A nanobody against an alphaproteobacterial plasmid stabilization system protein

The target is a plasmid stabilization system protein from Alphaproteobacteria.

Target sequence: MTYRIIFSPEAEEDLIGIYRFVSQRSGRDLALGYVQRIEAYCRGFATFPKRGTCRDDLAPNTRLVGFERRVMIAFHIDGDLVVFDRILYGGRSLDRLSDDED

Starting nanobody, numbered sequentially rather than by an antibody scheme: QVQLVESGGGLVQAGGSLRLSCAASGFTFDIYNMAWYRQAPGKQRELVAAIILREFQIYADFVKGRFTISRGNAKNTVYLQMNSLSVEDTAVYYCATPSATSGGKVQEYWGQGTQVTVSS

Predicted starting complex, target first:
């Protein structure tokens, strides 16, 4: 079964933000290569999406997977869709995904 | 088998235009993430332009509005429209895209390159 890959608006903004952040610190070539690999990794979930750790305690039906040490990816599976909810860089705490984060 | 094929290179006079094409085949999903690089003799390969997330365009500073990256109507095809070419644009142009393999690894795939030569 092949899943369709969807990036939420928040995940898209997250990825563009990573590009801008890394570009400023390490140059456009490194930043582009990094975000290209993150996007490609996400799109590879089309065949075997049930990866990472289930974290229903953070949000219903949510899974987390790490990428290259500094990126944490939050996603959920909805029928034949894999929806990427957030793409977090820099080892940000996932505890801040709860509604009581303020 | 995953393959990238560049075309559209050639000889052009300064001030002229060329349109490069990159066609990807063998991928199991649509390709939204492609980049153009170039390498002149004796120089390091450098980014020219890229698309990520279907529509977010990235250009190197030296492009200065002269080049436009775009998607073609054909599936998994990306173009680089190059206008106002100068001799400094002479290089081999490569397209590249990373792709995931089974098991979560990401491999970088490159085309063989197409020569662009700008005569004065």
């Amino acid at each position: 079964m092949t899943y369709r890959i969807i990036f939420s608006p928040e995940a898209e903004e997250d990825l563009i933000g990573i590009y801008r952040f890394v570009s400023q610190r390490s140059g456009r070539d490194l930043a582009l290569g990094y975000v290209q690999r993150i996007e490609a990794y996400c799109r590879g979930f089309a065949t075997f999406p049930k990866r990472g750790t289930c974290r229903d305690d953070l949000a219903p039906n949510t899974r987390l997977v790490g990428f290259e040490r500094r990126v944490m990816i939050a996603f959920h599976i909805d029928g034949d869709l894999v929806v990427f909810d957030r793409i977090l860089y820099g080892g940000r705490s996932l505890d801040r995904l709860s509604d009581d984060e303020d | 088998q995953v393959q990238l094929v560049e075309s559209g290179g050639g000889l052009v006079q300064a001030g002229g235009s060329l349109r490069l094409s990159c066609a990807a085949s063998g991928f199991t999903f649509d390709i939204y993430n492609m980049a153009w690089y170039r390498q002149a003799p004796g120089k390091q390969r450098e980014l020219v332009a890229a698309i990520i997330l279907r529509e977010f365009q990235i250009y190197a500073d030296f492009v200065k509005g002269r080049f436009t990256i775009s998607r073609g109507n054909a599936k998994n095809t990306v173009y680089l429209q190059m206008n106002s070419l100068s001799v400094e644009d002479t290089a081999v142009y490569y397209c590249a895209t990373p792709s995931a393999t089974s098991g979560g690894k990401v491999q970088e795939y490159w085309g063989q390159g197409t020569q662009v030569t700008v005569s004065s």

All structures and binding outcomes here come from computation, and none from measurement.

The first mutant of the nanobody, F29W+L53Y, makes an interaction predicted to be far weaker than that of the parent sequence. Binder L53, in CDR2, nestles among target F7, E12, L15, I16 and E39, and its backbone hydrogen-bonds to E39. Binder F29, in CDR1, only grazes target R43 and G44. The mutant cannot be placed reliably on the target. Tyrosine may be too bulky for the leucine site, although either substitution could be responsible.

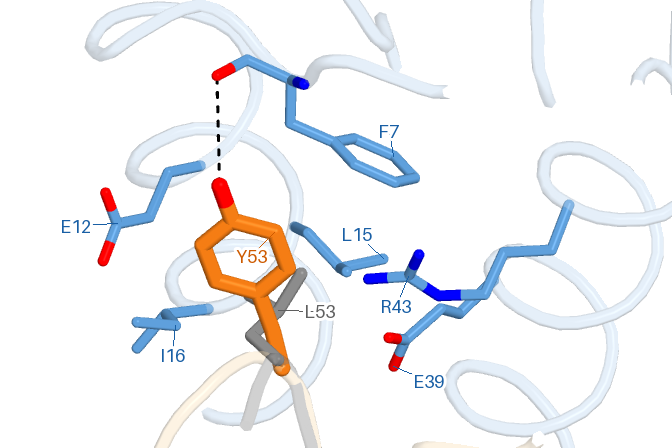
Binder L53Y among target F7, E12, L15, I16 and E39, with the old side chain gray, the new one orange and target residues blue. These views use one predicted model apiece and draw its polar contacts as dashes; the discussion ignores those that don't recur across predictions.

The binder bearing I52N+Y59F is predicted to fall far short of the parent sequence. In CDR2, I52 lightly brushes target L32, V35, Q36 and E39, while Y59 hydrogen-bonds to target R28 through its backbone. Phenylalanine could in principle keep that bond, which casts suspicion on the polar asparagine beside nonpolar target residues. The mutant yields no dependable complex, however, and the two effects cannot be separated.

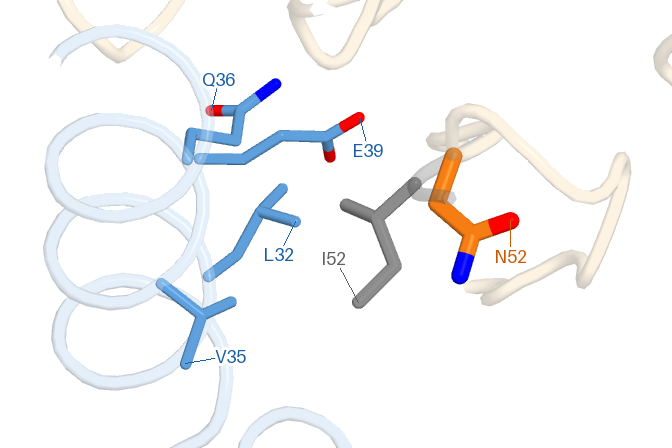
Binder I52N, overlaid on the parent complex, near target L32, V35, Q36 and E39.

Modeling suggests that, upon A50I, the binder loses much of its affinity for the target. The methyl group of A50, in CDR2, rests against target L32, and with isoleucine there the binding geometry becomes uncertain. A larger hydrophobic residue helps only where there is space to fill, and alanine may already take up the room available.

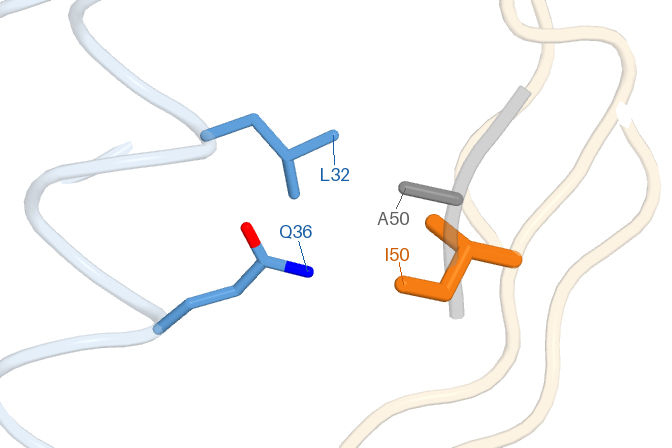
Binder A50I beside target L32 and Q36.

Calculations indicate that N33L+I58Y strongly disfavors complex formation. Binder N33, in CDR1, hydrogen-bonds to the backbone and side chain of target Q36 and to target E39, while binder I58, in CDR2, leans on target Y19. The leucine side chain cannot make such bonds, and tyrosine adds bulk at position 58. With no trustworthy structure, this mutant alone does not reveal which matters more.

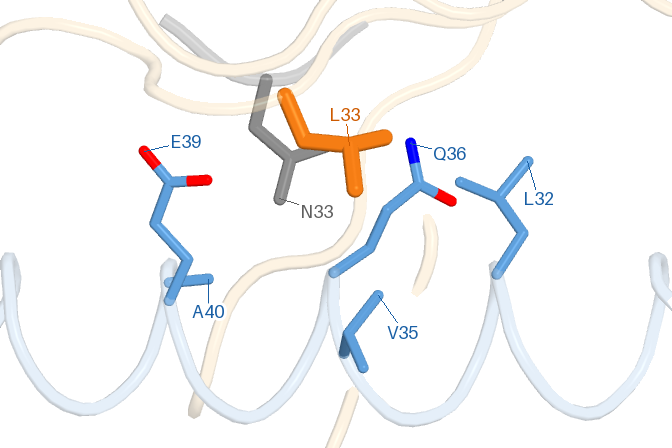
Binder N33L, overlaid on the parent complex, with target L32, V35, Q36, E39 and A40.

Introduced by itself, N33L is a large setback for predicted binding. No settled arrangement replaces the one in which asparagine bonds to target Q36 and E39. Leucine is similar in size but can neither donate nor accept a side-chain hydrogen bond, so the amide is probably what this polar stretch of helix needs. N33L is thus enough to account for the preceding loss.

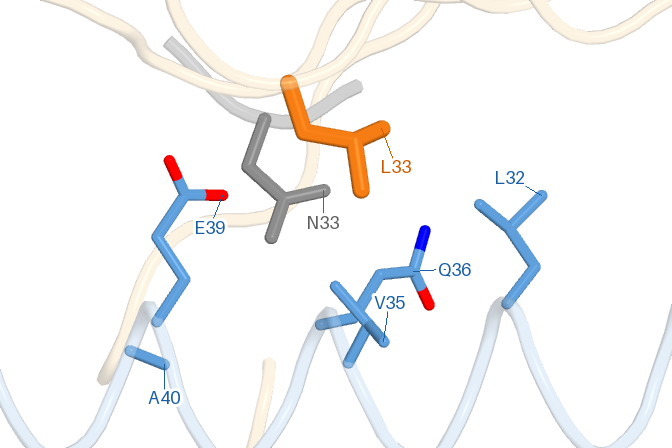
The single binder substitution N33L facing target Q36, E39 and their neighbors.

The modeled interaction of L53F+G104A loses a great deal of strength against the parent sequence. Binder G104, in CDR3, only skims target Y41 and R51, whereas binder L53 occupies the site lined by target F7, L15 and I16. The mutant's own contacts cannot be assigned with confidence. A rigid ring may fit that site poorly, but losing a flexible glycine could also disturb CDR3.

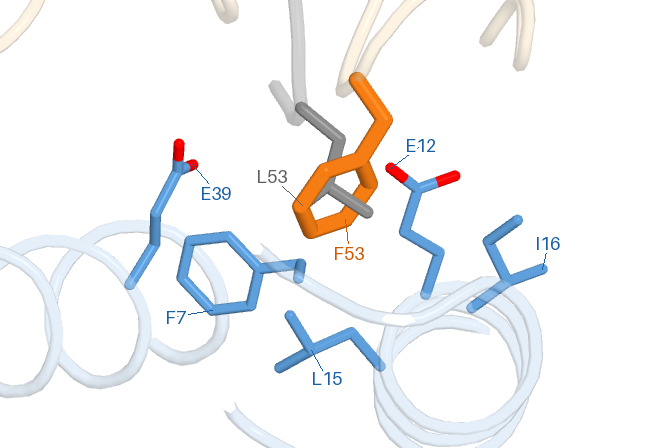
Binder L53F among target F7, E12, L15, I16 and E39.

The binder bearing G104Y underperforms the parent sequence in the predictions. Tyrosine trades the faint contact with target Y41 and R51 for a firmer one with target G44, and elsewhere binder L53 loses touch with target F7. One reading is that accommodating the ring shifts the binder, so that a local gain is paid for at a more important site.

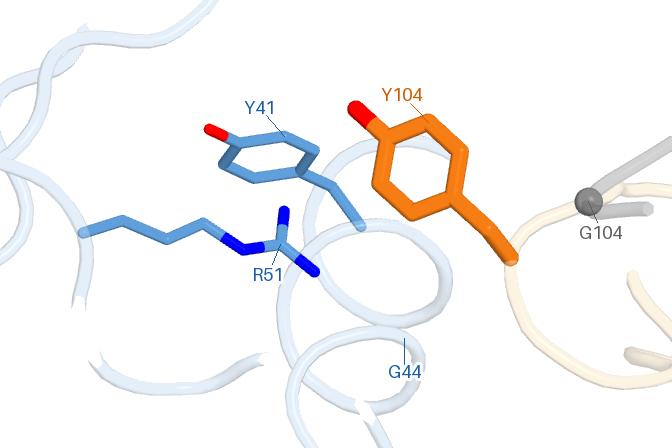
Binder G104Y near target Y41, G44 and R51, with the parent overlaid on the mutant complex.

Upon A100V, modeling suggests, the binder loses affinity. A100, in CDR3, lies just within reach of target A40, Y41 and G44, and valine presses more closely against A40. These contacts do not explain the loss, though a branched side chain may sit less comfortably in the loop.

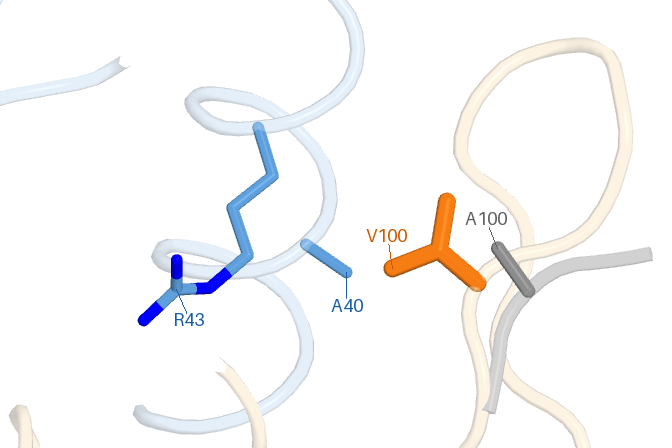
Binder A100V near target A40 and R43, with the parent overlaid on the mutant complex.

By calculation, F29Q+L53W disfavors complex formation. Glutamine replaces a ring that has only glancing contact with target R43 and G44, and tryptophan replaces the leucine seated against target F7, L15 and I16. No reliable complex emerges. Every mutant with an aromatic residue at binder position 53 has fared worse, which suggests limited room, but each also carries a second substitution.

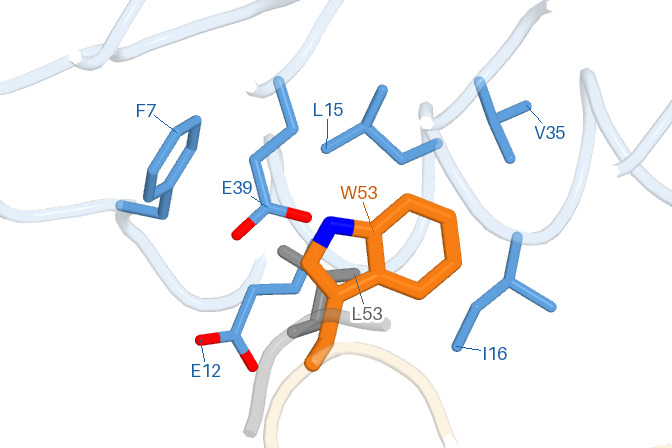
Binder L53W among target F7, E12, L15, I16, V35 and E39.

Introduced into this binder, L53I is an essentially neutral change for predicted binding. Isoleucine still meets target E12, L15 and I16, but gives up F7 and E39, including the backbone hydrogen bond. An aliphatic side chain of this size therefore seems to matter more than the exact set of contacts. The parent sequence keeps its leucine.

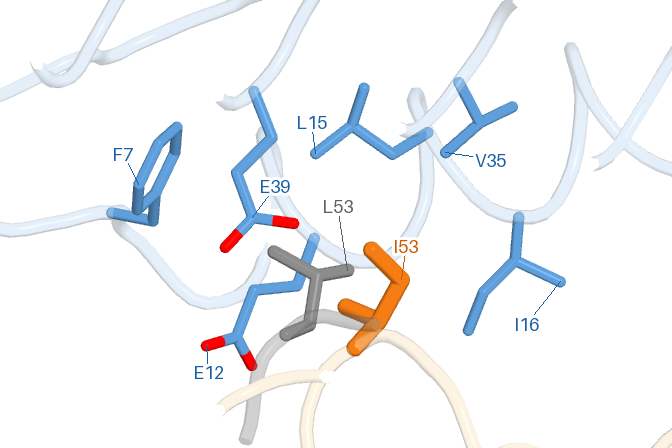
Binder L53I surrounded by target F7, E12, L15, I16, V35 and E39.

The interaction made by A50L+I58F is computed to be much weaker than that of the parent sequence. Both substitutions enlarge CDR2 side chains, one facing target L32 and the other target Y19, and the mutant finds no well-defined position on the target. The earlier A50I result makes crowding at position 50 a plausible cause, without clearing the phenylalanine.

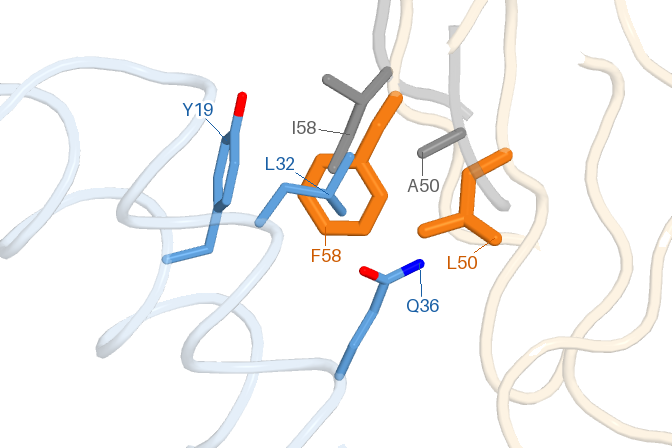
Binder A50L+I58F opposite target Y19, L32 and Q36.

The binder bearing F56L is predicted to perform far below the parent sequence. The ring of F56, in CDR2, lies against target I16 and Y19, while the leucine mutant gives no convincing bound structure. Leucine is still hydrophobic but is shorter and lacks a flat face, so this surface appears to reward the reach or shape of the ring.

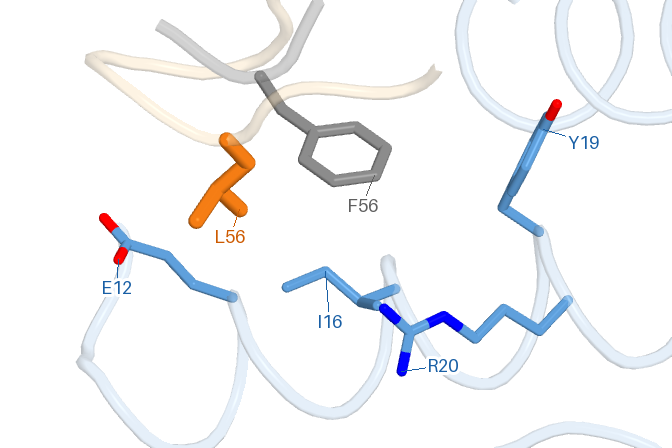
Binder F56L beside target E12, I16, Y19 and R20.

Modeling suggests that I58Y+Y59D costs the binder affinity. Binder Y58 keeps the contact with target Y19 and extends to R28 and L32, and binder D59 preserves the backbone hydrogen bond to R28. Binder L47 and I52 also gain contact with target D29 and L32 respectively, and the backbone of binder S102 bonds to target T47. This broader interface does not account for the loss. An added negative charge in the vicinity of target D29 might contribute, but neither substitution is tested alone.

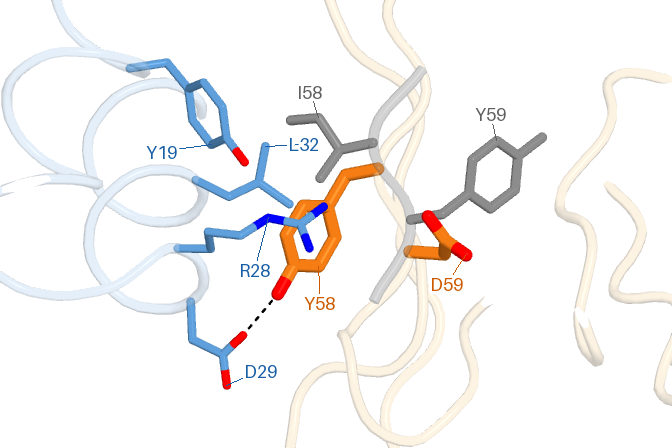
Binder I58Y+Y59D with target Y19, R28, D29 and L32.

Calculations indicate that L53K heavily disfavors association with the target. The close fit of leucine gives way to a complex too uncertain to interpret. Target E12 and E39 might seem to invite a positive charge, but the site also contains F7, L15 and I16. Partly burying a lysine among those nonpolar groups probably costs more than the acids can repay.

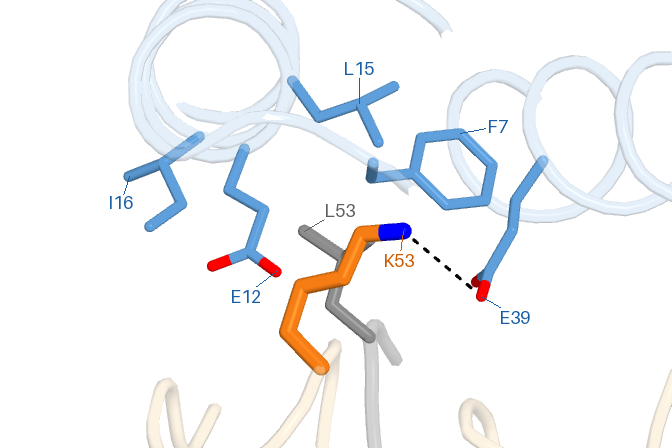
Binder L53K among target F7, E12, L15, I16 and E39.

Introduced into the still unchanged starting binder, P98N is an improvement for predicted binding. P98, in CDR3, touches target Q36, R37 and A40, whereas asparagine retains only Q36, so direct contacts offer no explanation. Removing the backbone constraint of proline may let the loop settle more favorably. This mutant becomes the parent sequence.

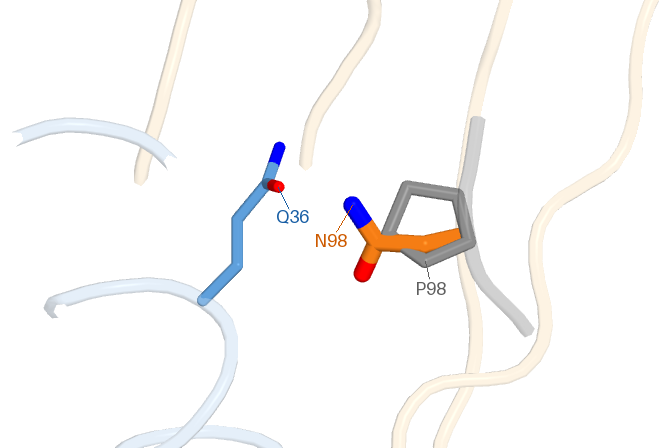
Binder P98N beside target Q36, with the earlier binder overlaid on the mutant complex.

With N98 in place, the modeled interaction of the A100V mutant loses strength against the parent sequence. Alanine now sits against target A40. Valine keeps that contact and adds target G44, while binder N33 gains a hydrogen bond to target Q36. Added contacts again fail to explain the outcome, and a loss in both backgrounds suggests that the loop prefers the smaller residue.

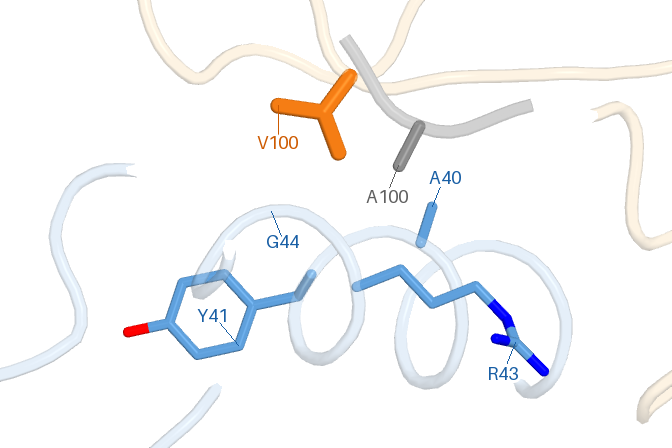
Binder A100V near target A40, Y41, R43 and G44.

The binder bearing N98V is predicted to outperform the parent sequence. Both side chains lie against target Q36, so the gain involves no new partner. Compact, nonpolar valine may suit the methylene groups of that glutamine, and it should be easier than an amide to withdraw from water. V98 is carried forward.

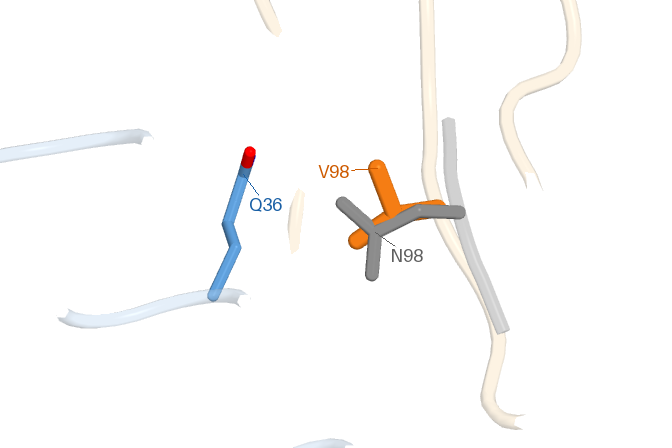
Binder N98V next to target Q36.

Modeling suggests that, upon V98H, the binder loses affinity for the target. Histidine stays in contact with target Q36 and even adds a hydrogen bond to it. That bond may not offset the cost of fitting and desolvating a larger, polar ring. The parent sequence retains valine.

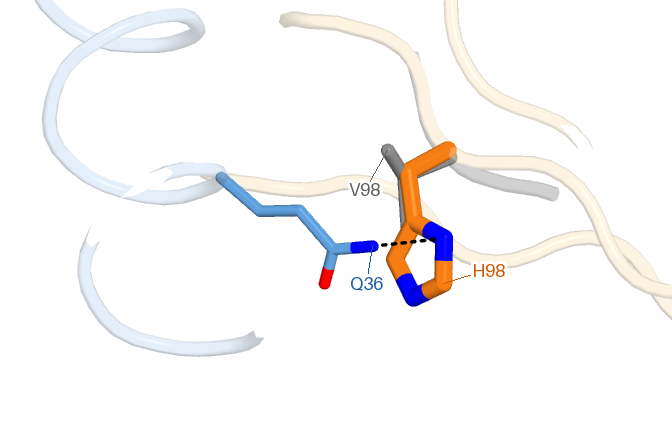
Binder V98H next to target Q36.

Calculations indicate that S99V+V106I, both in CDR3, favors complex formation. S99 has no persistent contact with the target, and valine there just reaches target A40. Binder V106 meets target Q36 and R37 in the parent sequence, whereas isoleucine spans R37, A40, Y41 and F67. Binder Y32 also gains contact with target E39 and A40, while binder F56 parts from target Y19. Better coverage of the nonpolar patch around Y41 and F67 is a reasonable explanation, but the credit belongs to the pair, and both substitutions are kept.

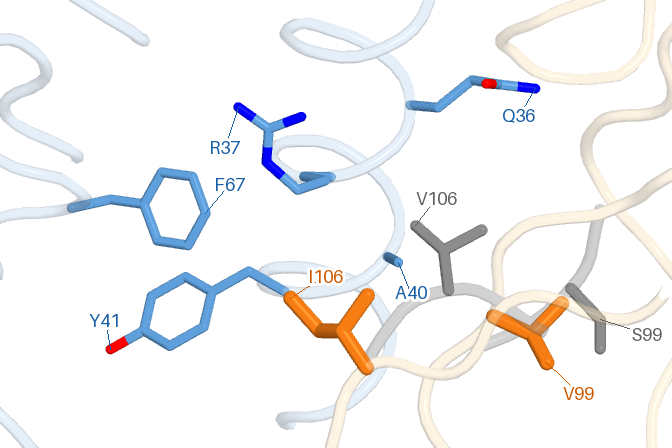
Binder S99V+V106I with target Q36, R37, A40, Y41 and F67.

The best design overall is therefore P98V+S99V+V106I relative to the starting nanobody. It is predicted to bind far better than the start, and its interface is modeled with confidence.

Final sequence: QVQLVESGGGLVQAGGSLRLSCAASGFTFDIYNMAWYRQAPGKQRELVAAIILREFQIYADFVKGRFTISRGNAKNTVYLQMNSLSVEDTAVYYCATVVATSGGKIQEYWGQGTQVTVSS

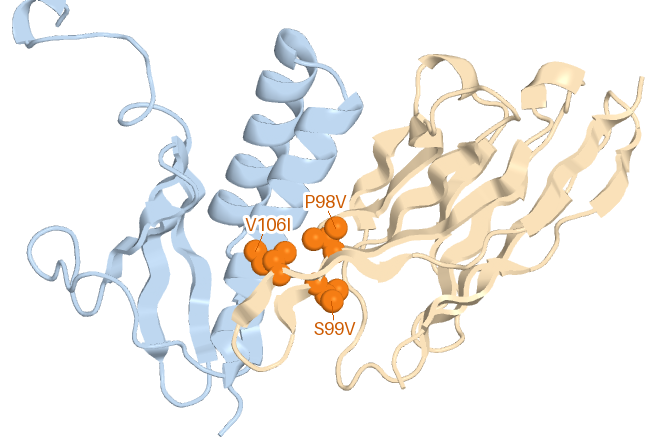
The whole final complex, with the target pale blue, the binder pale orange and side chains that differ from the start as orange spheres.

Against this largely helical site, the predictions favor preserving the CDR1 and CDR2 contacts. Binder position 53 calls for leucine or isoleucine against target L15 and I16, position 56 for phenylalanine over target I16, position 50 for a small residue opposite target L32, and position 33 for an asparagine that hydrogen-bonds to target Q36. Around these, binder Y32 covers target E39, A40 and R43, binder I58 meets target Y19, and framework L47 lies against target R28 and L32. Target R28 is also held by the backbone of binder Y59 and a salt bridge from binder D61. These supporting roles rest on modeled contacts, since none of those binder residues is varied alone.

The predicted gains lie in CDR3, with valine at position 98 against target Q36 and R37, and the pairing of V99 with an I106 that reaches target Y41 and F67. The predictions argue against lysine and probably aromatic rings at binder position 53, extra bulk at 50, leucine at 33 or 56, valine at 100 and tyrosine at 104. They favor side chains matched to each site in size and polarity, even over ones that touch more of the target.